Client: My target is ribose 5-phosphate isomerase B: MRVILASDHAGLRLKEKIKKYLARKKIEYEDLGTNSFKSVDYPDYALKVAEKVAKNNNTRGILVCGTGTGMTIAANKVKGIRAVAAYDAYSAKMSRIDNDTNVLGLRGRFFPLEKIKKIINVWLDTPFSGEKRHKWRIKKIRDYEMKR

My starting antibody Fv is: VH: EVQLVESGGGLVQPGGSLRLSCAASGFDFIYDDMNWVRQAPGKGLEWVGEIDGFVKSSTTHYAESVKGRFTISRDDSKNSLYLQMNSLKTEDTAVYYCARFDDFGDSEYGSGYGLDPWGQGTTVTVSS VL: DIVMTQTPLSLSVTPGQPASISCKSSQSLLFNDGSYFLNWVLQKPGQSPQRLIYEGSNRASGVPDRFSGSGSGTDFTLKISRVEAEDVGVYYCMQVKTYVTFGQGTKLEIK

Predicted complex (target, then binder):
Amino acid sequence: MRVILASDHAGLRLKEKIKKYLARKKIEYEDLGTNSFKSVDYPDYALKVAEKVAKNNNTRGILVCGTGTGMTIAANKVKGIRAVAAYDAYSAKMSRIDNDTNVLGLRGRFFPLEKIKKIINVWLDTPFSGEKRHKWRIKKIRDYEMKR
Amino acid sequence: EVQLVESGGGLVQPGGSLRLSCAASGFDFIYDDMNWVRQAPGKGLEWVGEIDGFVKSSTTHYAESVKGRFTISRDDSKNSLYLQMNSLKTEDTAVYYCARFDDFGDSEYGSGYGLDPWGQGTTVTVSS
Amino acid sequence: DIVMTQTPLSLSVTPGQPASISCKSSQSLLFNDGSYFLNWVLQKPGQSPQRLIYEGSNRASGVPDRFSGSGSGTDFTLKISRVEAEDVGVYYCMQVKTYVTFGQGTKLEIK
């Protein structure tokens, strides 16, 4: 499994800590920016990550911004992406089990780092359940995407 | 609170074996890399080895001085770290510490990247 | 194998005076974000080691501001601006880039 990362300027400090963590765990990653604290437009980075993840089902995306919400919204506009902004381990776990999420949005400001570590670990570790009712609901979302 | 408690030290003859344990509490043990560090009497700290946490929880690495003789393992269901020491030498006489690798720190804004906390240590004496 | 070389190995200081300990690594410990894969650890007499400085220059929680760490790539310094009686012990530098390696230790004593 390979992780595609990005942040805006507000998420940069947390993104760099996540990279150190992934490197130590020997989890392959690719960082698509930003690389400085200079103000940037978060959709530019979220869309790049989302497009790479949509092309490869052995990849997942992690997006970091101030609240985690904006980059999650942007990523969800890419066909095949199921992005979640998660603020606790339970939500992260269930997003995988029920919804086969492939992009995780994280809050980069004013948020406990011990929660971030647990959210990332649970989200990367938890497989999709594969249950028929959840597959059917995901199909409804995909069918809507394809009609546009 | 995060705690690590070593046990299993004692007196053993050269060529013997001993198994050390480290009980962990106050954190999600399964995700953290765990380390053994030793200190011979009157000497400095020497890293012994590490075992990775999840996702690669079976991966181990050892100092050259103990390769082939020592085995690190973990039981995540019991929050326990182990050091199996075989073919012991008098040079293995030391206080043995377990230590957690702290990737993010415990504070709100991050305050780590290194070994924290350390246990109290357990003493191994290899002597005839 | 990253070798850590620490100087001096022993230091005797009058209370209230500054102290400085040097550590050199055989490889750069710099990370992409400008931080370092370097810790300073203190072992007080009869105690387990405790983290003092992480990432080269950041004080661990509860560490007084008289302790400061600095460095550049391969050369690192721990400074104590005014030594107090409670500062006695052995100070180790420790690299965490490739597994873990310790310096030899510096024993700090009060005159």
């Amino acid at each position: 499994m390979r992780v595609i990362l990005a942040s805006d300027h507000a998420g940069l400090r947390l993104k760099e800590k996540i990279k150190k963590y992934l490197a130590r765990k020997k989890i392959e990653y690719e960082d698509l920016g930003t690389n400085s604290f200079k103000s940037v437009d978060y959709p530019d980075y979220a869309l790049k990550v989302a497009e790479k993840v949509a092309k490869n089902n052995n990849t997942r995306g992690i997006l970091v911004c101030g609240t985690g919400t904006g980059m999650t919204i942007a990523a969800n506009k890419v066909k095949g992406i199921r992005a979640v902004a998660a603020y606790d381990a339970y939500s992260a776990k269930m997003s995988r089990i029920d919804n086969d999420t492939n992009v995780l949005g994280l809050r980069g400001r004013f948020f406990p780092l011990e929660k971030i570590k647990k959210i990332i670990n649970v989200w990367l570790d938890t497989p999709f359940s594969g249950e028929k009712r959840h597959k059917w609901r995901i199909k409804k979302i995909r069918d809507y995407e394809m009609k546009r | 609170e995060v705690q690590l408690v070593e046990s299993g030290g004692g007196l053993v003859q050269p060529g013997g074996s001993l198994r050390l344990s480290c009980a962990a509490s106050g954190f999600d043990f399964i995700y953290d890399d765990m380390n053994w560090v030793r200190q011979a009497p009157g000497k400095g700290l020497e890293w012994v080895g590490e075992i990775d946490g999840f996702v690669k929880s079976s991966t181990t690495h050892y100092a050259e001085s103990v390769k082939g003789r020592f085995t690190i393992s973990r039981d995540d269901s019991k929050n326990s770290l182990y050091l199996q020491m075989n073919s012991l030498k008098t040079e293995d006489t030391a206080v043995y510490y377990c230590a957690r690798f702290d990737d993010f720190g415990d504070s709100e804004y991050g305050s780590g990247y290194g070994l924290d906390p350390w246990g109290q240590g357990t003493t191994v004496t290899v002597s005839s | 194998d990253i070798v850590m070389t620490q100087t001096p190995l022993s230091l005797s200081v009058t209370p209230g005076q500054p102290a400085s300990i040097s550590c050199k690594s055989s490889q750069s410990l710099l990370f992409n974000d400008g931080s370092y894969f370097l810790n300073w650890v203190l072992q007080k007499p009869g105690q387990s080691p405790q983290r003092l400085i992480y990432e080269g220059s950041n004080r661990a929680s509860g560490v007084p501001d008289r302790f400061s760490g600095s460095g550049s790539g391969t050369d690192f310094t721990l400074k104590i601006s005014r030594v107090e009686a409670e500062d006695v012990g052995v100070y180790y530098c420790m690299q965490v880039k490739t597994y873990v390696t310790f310096g030899q230790g510096t024993k700090l004593e009060i005159k």

Consultant: Every structure and outcome here is a computed prediction, with no laboratory measurement behind it.

Client: The first step is H:D28W/L:D33S, numbering each chain sequentially, with H: for heavy, L: for light and target residues unprefixed. H:Asp28 forms a salt bridge with Lys118, and L:Asp33 rests against Glu16. Is the pair beneficial, detrimental or neutral?

Consultant: Detrimental, by prediction, so the starting design remains the baseline. The variant has no reliable pose. Giving up the charge pair with Lys118 may hurt, but the two mutations cannot be judged separately.

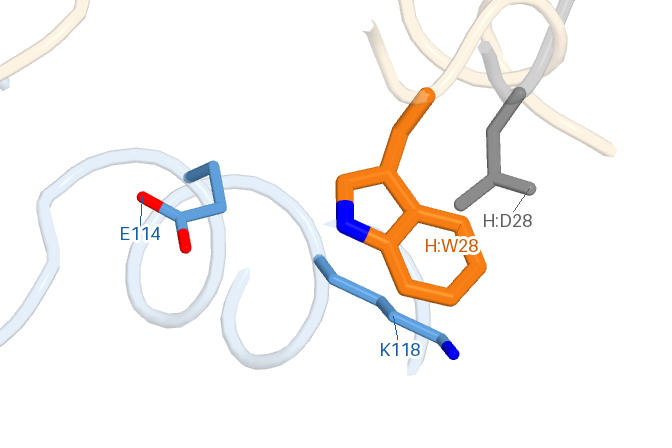
H:D28W near Glu114 and Lys118, with the old side chain gray, the new one orange and target residues blue. In every panel, a dashed line is a polar contact in that particular model; the text follows the consensus of the predictions, so the two can differ.

Client: H:Phe104, in CDR-H3, sits among Lys17, Ile18, Tyr21, Leu113 and Lys117. Would ordering H:F104S give me a better binder?

Consultant: No, a worse one is predicted, and its placement is uncertain. The ring probably fills a hydrophobic patch between helices, lined partly by the lysines' carbon chains, which a small, polar serine cannot cover.

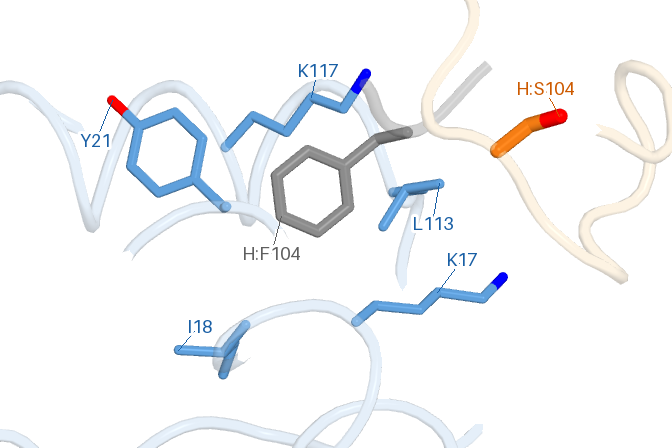
H:F104S among target Lys17, Ile18, Tyr21, Leu113 and Lys117.

Client: H:Phe54, in CDR-H2, lies against Asp125. Does H:F54P bring stronger binding than the baseline?

Consultant: No, predicted binding is about the same, so the baseline stays. Proline only grazes Asp125, and the H:Asp28 salt bridge to Lys118 goes. Meanwhile H:Tyr113 meets Arg24, and hydrogen bonds join the H:Lys56 backbone to Asp125 and L:Asn32 to Tyr29. These shifts may cancel, or the ring may simply offer little beside a carboxylate.

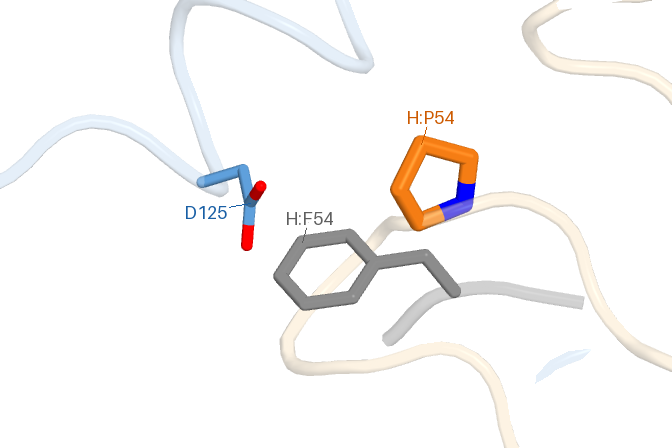
H:F54P beside target Asp125.

Client: How would you label H:E108D/L:F31L? H:Glu108 has no consistent target contact, while L:Phe31, in CDR-L1, leans on Lys20.

Consultant: Detrimental in the predictions, so neither is kept. No dependable pose emerges. Leucine may cover the lysine less well than a flat ring does, though the shorter acid in CDR-H3 could also matter.

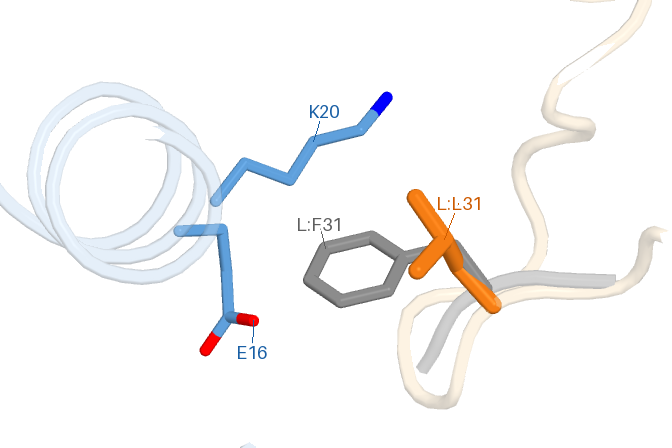
L:F31L near target Glu16 and Lys20, with the variant laid onto the earlier design's pose.

Client: H:Phe101, in CDR-H3, packs against Arg24. Would H:F101E be a better binder to order?

Consultant: No, it is predicted to be far worse. An acid near Arg24 sounds attractive, but there is no trustworthy pose to show them pairing. The position probably needs nonpolar packing, and another negative charge may be unwelcome where H:Asp33, H:Glu50 and H:Asp103 already surround that arginine.

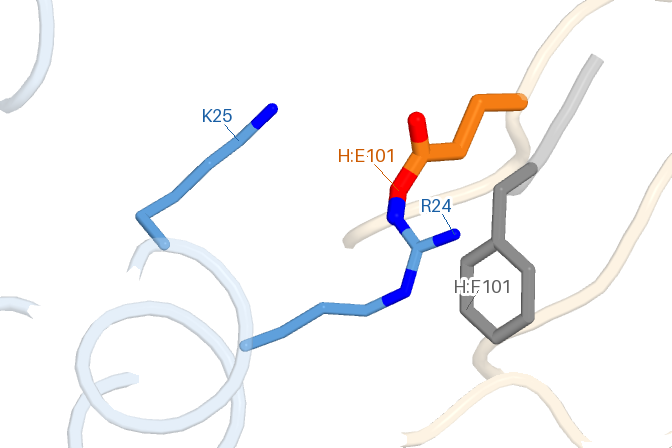
H:F101E with target Arg24 and Lys25.

Client: L:Phe37, in CDR-L1, touches Lys20. Does L:F37W strengthen binding?

Consultant: Yes, much stronger binding is predicted, and this becomes the baseline. Tryptophan reaches both Lys20 and Arg24, a helical turn apart, so its larger ring likely gives both long side chains a surface to lie on. Elsewhere, H:Phe54 gains Asn121, H:Phe104 gains Ile116, and H:Tyr113 hydrogen-bonds to the Tyr21 backbone. The improvement comes even though H:Asp33 and H:Asp103 lose their salt bridges to Arg24.

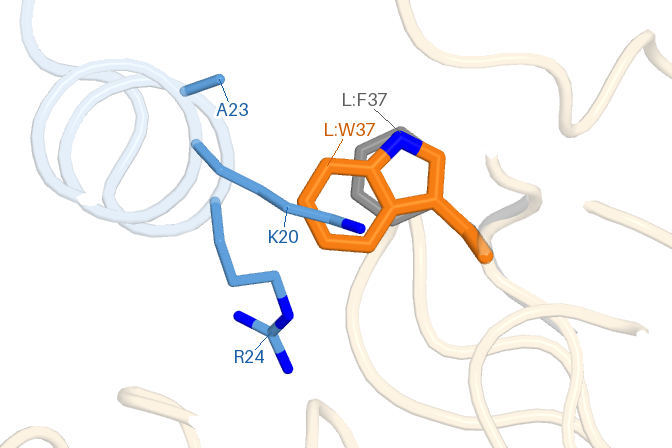
L:F37W with target Lys20, Ala23 and Arg24, the old binder laid onto the new pose.

Client: Which label fits H:Y31K/H:Y113V? H:Tyr31, in CDR-H1, contacts Lys118, Asn121 and Val122. H:Tyr113, in CDR-H3, covers Lys20, Tyr21 and Arg24 and makes that hydrogen bond.

Consultant: Detrimental, as modelled, so both tyrosines stay. H:Lys31 keeps Asn121 and Val122, hydrogen-bonds to Asn121 through its backbone and pairs with Asp125, but H:Val113 has no stable contact. Arg24 regains H:Asp33 and H:Asp103 while losing H:Glu50 and the L:Val96 backbone. I suspect valine is too short to replace the ring, although this step does not isolate it.

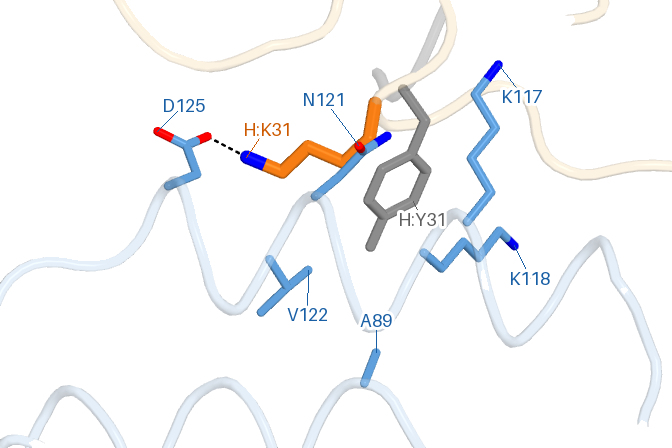
H:Y31K with nearby target residues, including Lys118, Asn121, Val122 and Asp125.

Client: L:Tyr99, in CDR-L3, only brushes Arg24. Would I get a better binder with L:Y99N?

Consultant: No, the expectation is a worse binder. Asparagine brushes Arg24 just as lightly, so the contacts do not explain the drop.

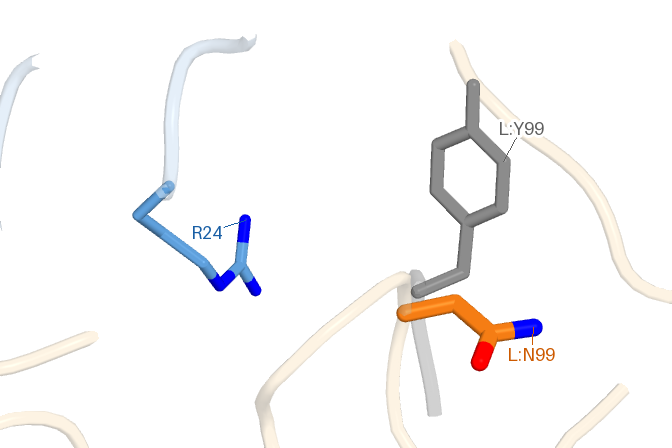
L:Y99N beside target Arg24.

Client: L:Phe31 now rests on both Lys20 and Ala23. Does L:F31M make binding stronger?

Consultant: No, predicted binding weakens sharply, and the variant cannot be placed with confidence. Methionine is hydrophobic but flexible, which suggests that this site favors a rigid, flat face. The earlier pair containing leucine here fits that reading.

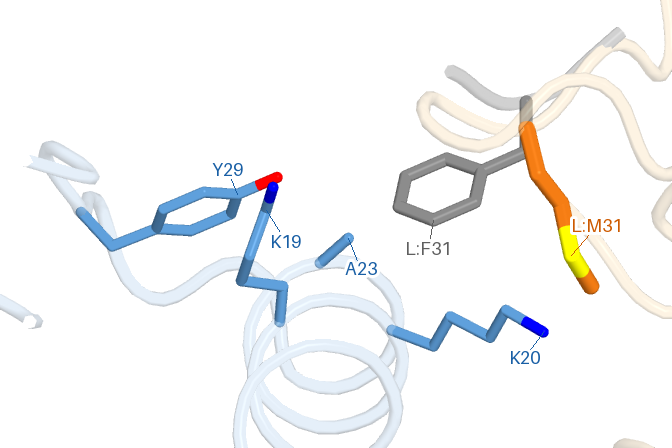
L:F31M with target Lys19, Lys20, Ala23 and Tyr29.

Client: In the same loop, L:Ser35 hydrogen-bonds to Lys20. Is L:S35I beneficial, detrimental or neutral?

Consultant: Strongly detrimental, by prediction, so serine stays. Isoleucine hardly reaches Lys20. L:Trp37 picks up Ala23, and Arg24 again trades H:Glu50 and L:Val96 for H:Asp33 and H:Asp103. Losing the hydroxyl probably deprives the lysine's charged tip of a partner, and the branched side chain may also nudge the interface.

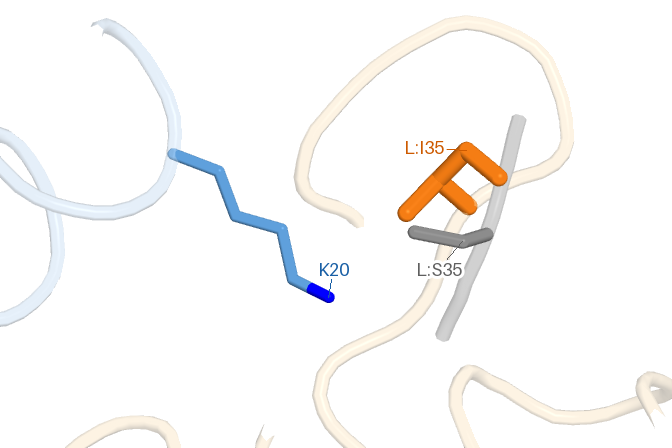
L:S35I beside target Lys20.

Client: In this baseline H:Phe54 touches Asn121, Val122 and Asp125. Would ordering H:F54R improve on what I have?

Consultant: Yes, a better binder is predicted, and H:F54R joins L:F37W in the baseline. Arginine lies against Asp125 and forms a salt bridge with it. H:Tyr31 leaves Lys118, packs against and hydrogen-bonds to Asp125, and bonds to Lys25 through its own backbone. Since proline made little difference earlier, the gain likely comes from supplying a complementary charge more than from removing the ring.

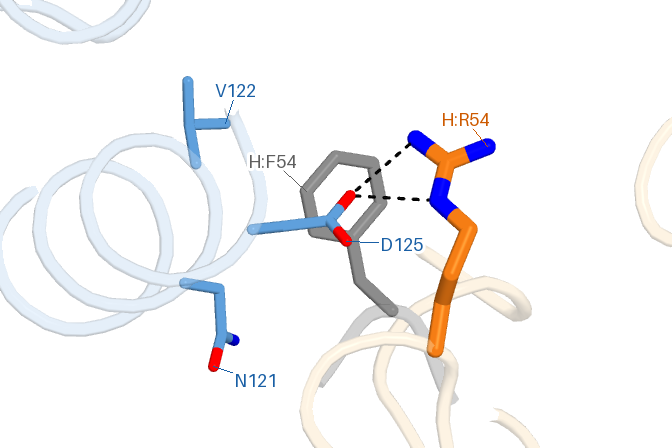
H:F54R with target Asn121, Val122 and Asp125.

Client: H:Phe101 contacts Arg24, and L:Trp37 spans Lys20 and Arg24. Does H:F101L/L:W37F bind more strongly than the baseline?

Consultant: No, modelled binding is far weaker, and the pair is dropped. Leucine still meets Arg24, but L:Phe37 reaches only Lys20. H:Tyr113 loses its packing against Tyr21, and L:Asp33 loses a salt bridge to Lys20. New contacts, including L:Phe31 with Lys19, do not appear to compensate. Undoing the tryptophan is the likelier cause, given its large effect alone.

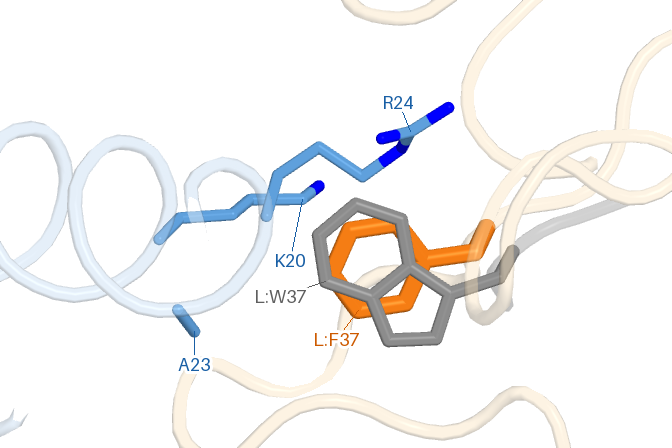
L:W37F with target Lys20, Ala23 and Arg24.

Client: What label goes on H:V55A/L:Y99D? H:Val55, in CDR-H2, sits against Asn121 and Leu124, and L:Tyr99 still skims Arg24.

Consultant: Strongly detrimental in the predictions, so the baseline holds. Alanine keeps Asn121 but loses Leu124, while L:Asp99 forms a salt bridge with Lys26. H:Lys56 moves its hydrogen bond from the backbone of Lys26 to that of Lys25, and the L:Asp33 bridge to Lys20 goes. The lost hydrophobic contact may matter, as may removing the tyrosine, which was also costly with asparagine.

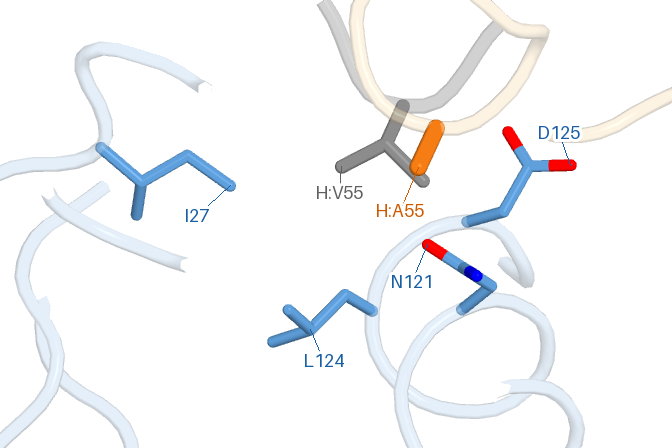
H:V55A with target Ile27, Asn121, Leu124 and Asp125.

Client: H:Phe101 lies on Arg24, while H:Tyr113 covers Lys20, Tyr21 and Arg24 and hydrogen-bonds to the Tyr21 backbone. Would ordering H:F101L/H:Y113F give me a better binder?

Consultant: Yes, a better one is predicted, and both mutations are kept. Leucine holds Arg24, and H:Phe113 retains the ring's packing without the hydrogen bond. H:Phe104 gains Leu14, the H:Gly105 backbone bonds to Lys17, and L:Phe31 reaches Lys19. The L:Asp33 bridge to Lys20 disappears here too, so it seems dispensable. Slightly smaller nonpolar side chains may let CDR-H3 settle more snugly, but neither mutation can take the credit alone.

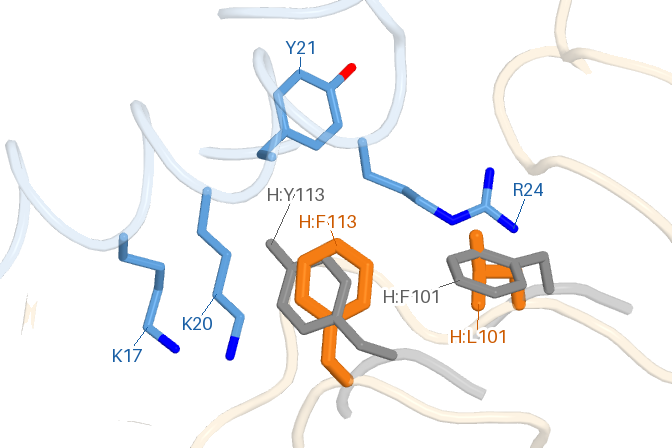
H:Y113F and H:F101L with target Lys17, Lys20, Tyr21 and Arg24.

Client: Which design ranks best overall?

Consultant: The one carrying H:F54R/H:F101L/H:Y113F/L:F37W, which is predicted to bind far better than the start, with a confidently modelled interface: VH: EVQLVESGGGLVQPGGSLRLSCAASGFDFIYDDMNWVRQAPGKGLEWVGEIDGRVKSSTTHYAESVKGRFTISRDDSKNSLYLQMNSLKTEDTAVYYCARLDDFGDSEYGSGFGLDPWGQGTTVTVSS VL: DIVMTQTPLSLSVTPGQPASISCKSSQSLLFNDGSYWLNWVLQKPGQSPQRLIYEGSNRASGVPDRFSGSGSGTDFTLKISRVEAEDVGVYYCMQVKTYVTFGQGTKLEIK

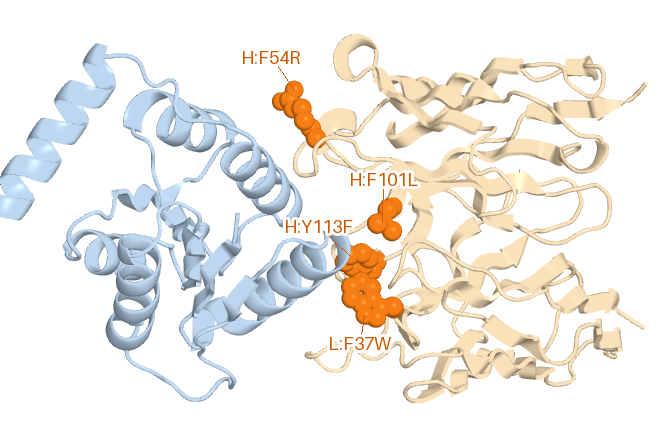
The whole final complex, with the target pale blue, the binder pale orange and side chains that differ from the start as orange spheres.

Client: So what does this target want from a binder?

Consultant: The predictions favor broad rings along the helix bearing Lys20, Tyr21 and Arg24: L:Trp37 most clearly, with L:Phe31 and H:Phe113. They also favor H:Phe104 in the hydrophobic patch around Ile18 and Leu113, and a nonpolar residue such as H:Leu101 against Arg24.

Around that packing, they favor polar partners for the target's charges. L:Ser35 and L:Glu55 meet Lys20, H:Glu50 meets Arg24, heavy-chain aspartates meet Lys25, Lys117 and Lys118, and H:Arg54 answers Asp125.

They disfavor replacing the rings of H:Phe104, L:Phe31 or L:Tyr99 with the nonaromatic residues tried, putting an acid in place of H:Leu101, or making L:Ser35 bulky and hydrophobic. H:Asp28 and H:Val55 look worth keeping, though that evidence comes only from paired mutations. Avoid trading packing for a salt bridge on this lysine-rich surface, since the pairs that gained a bridge at one mutated position and lost packing at the other are both predicted to bind less well.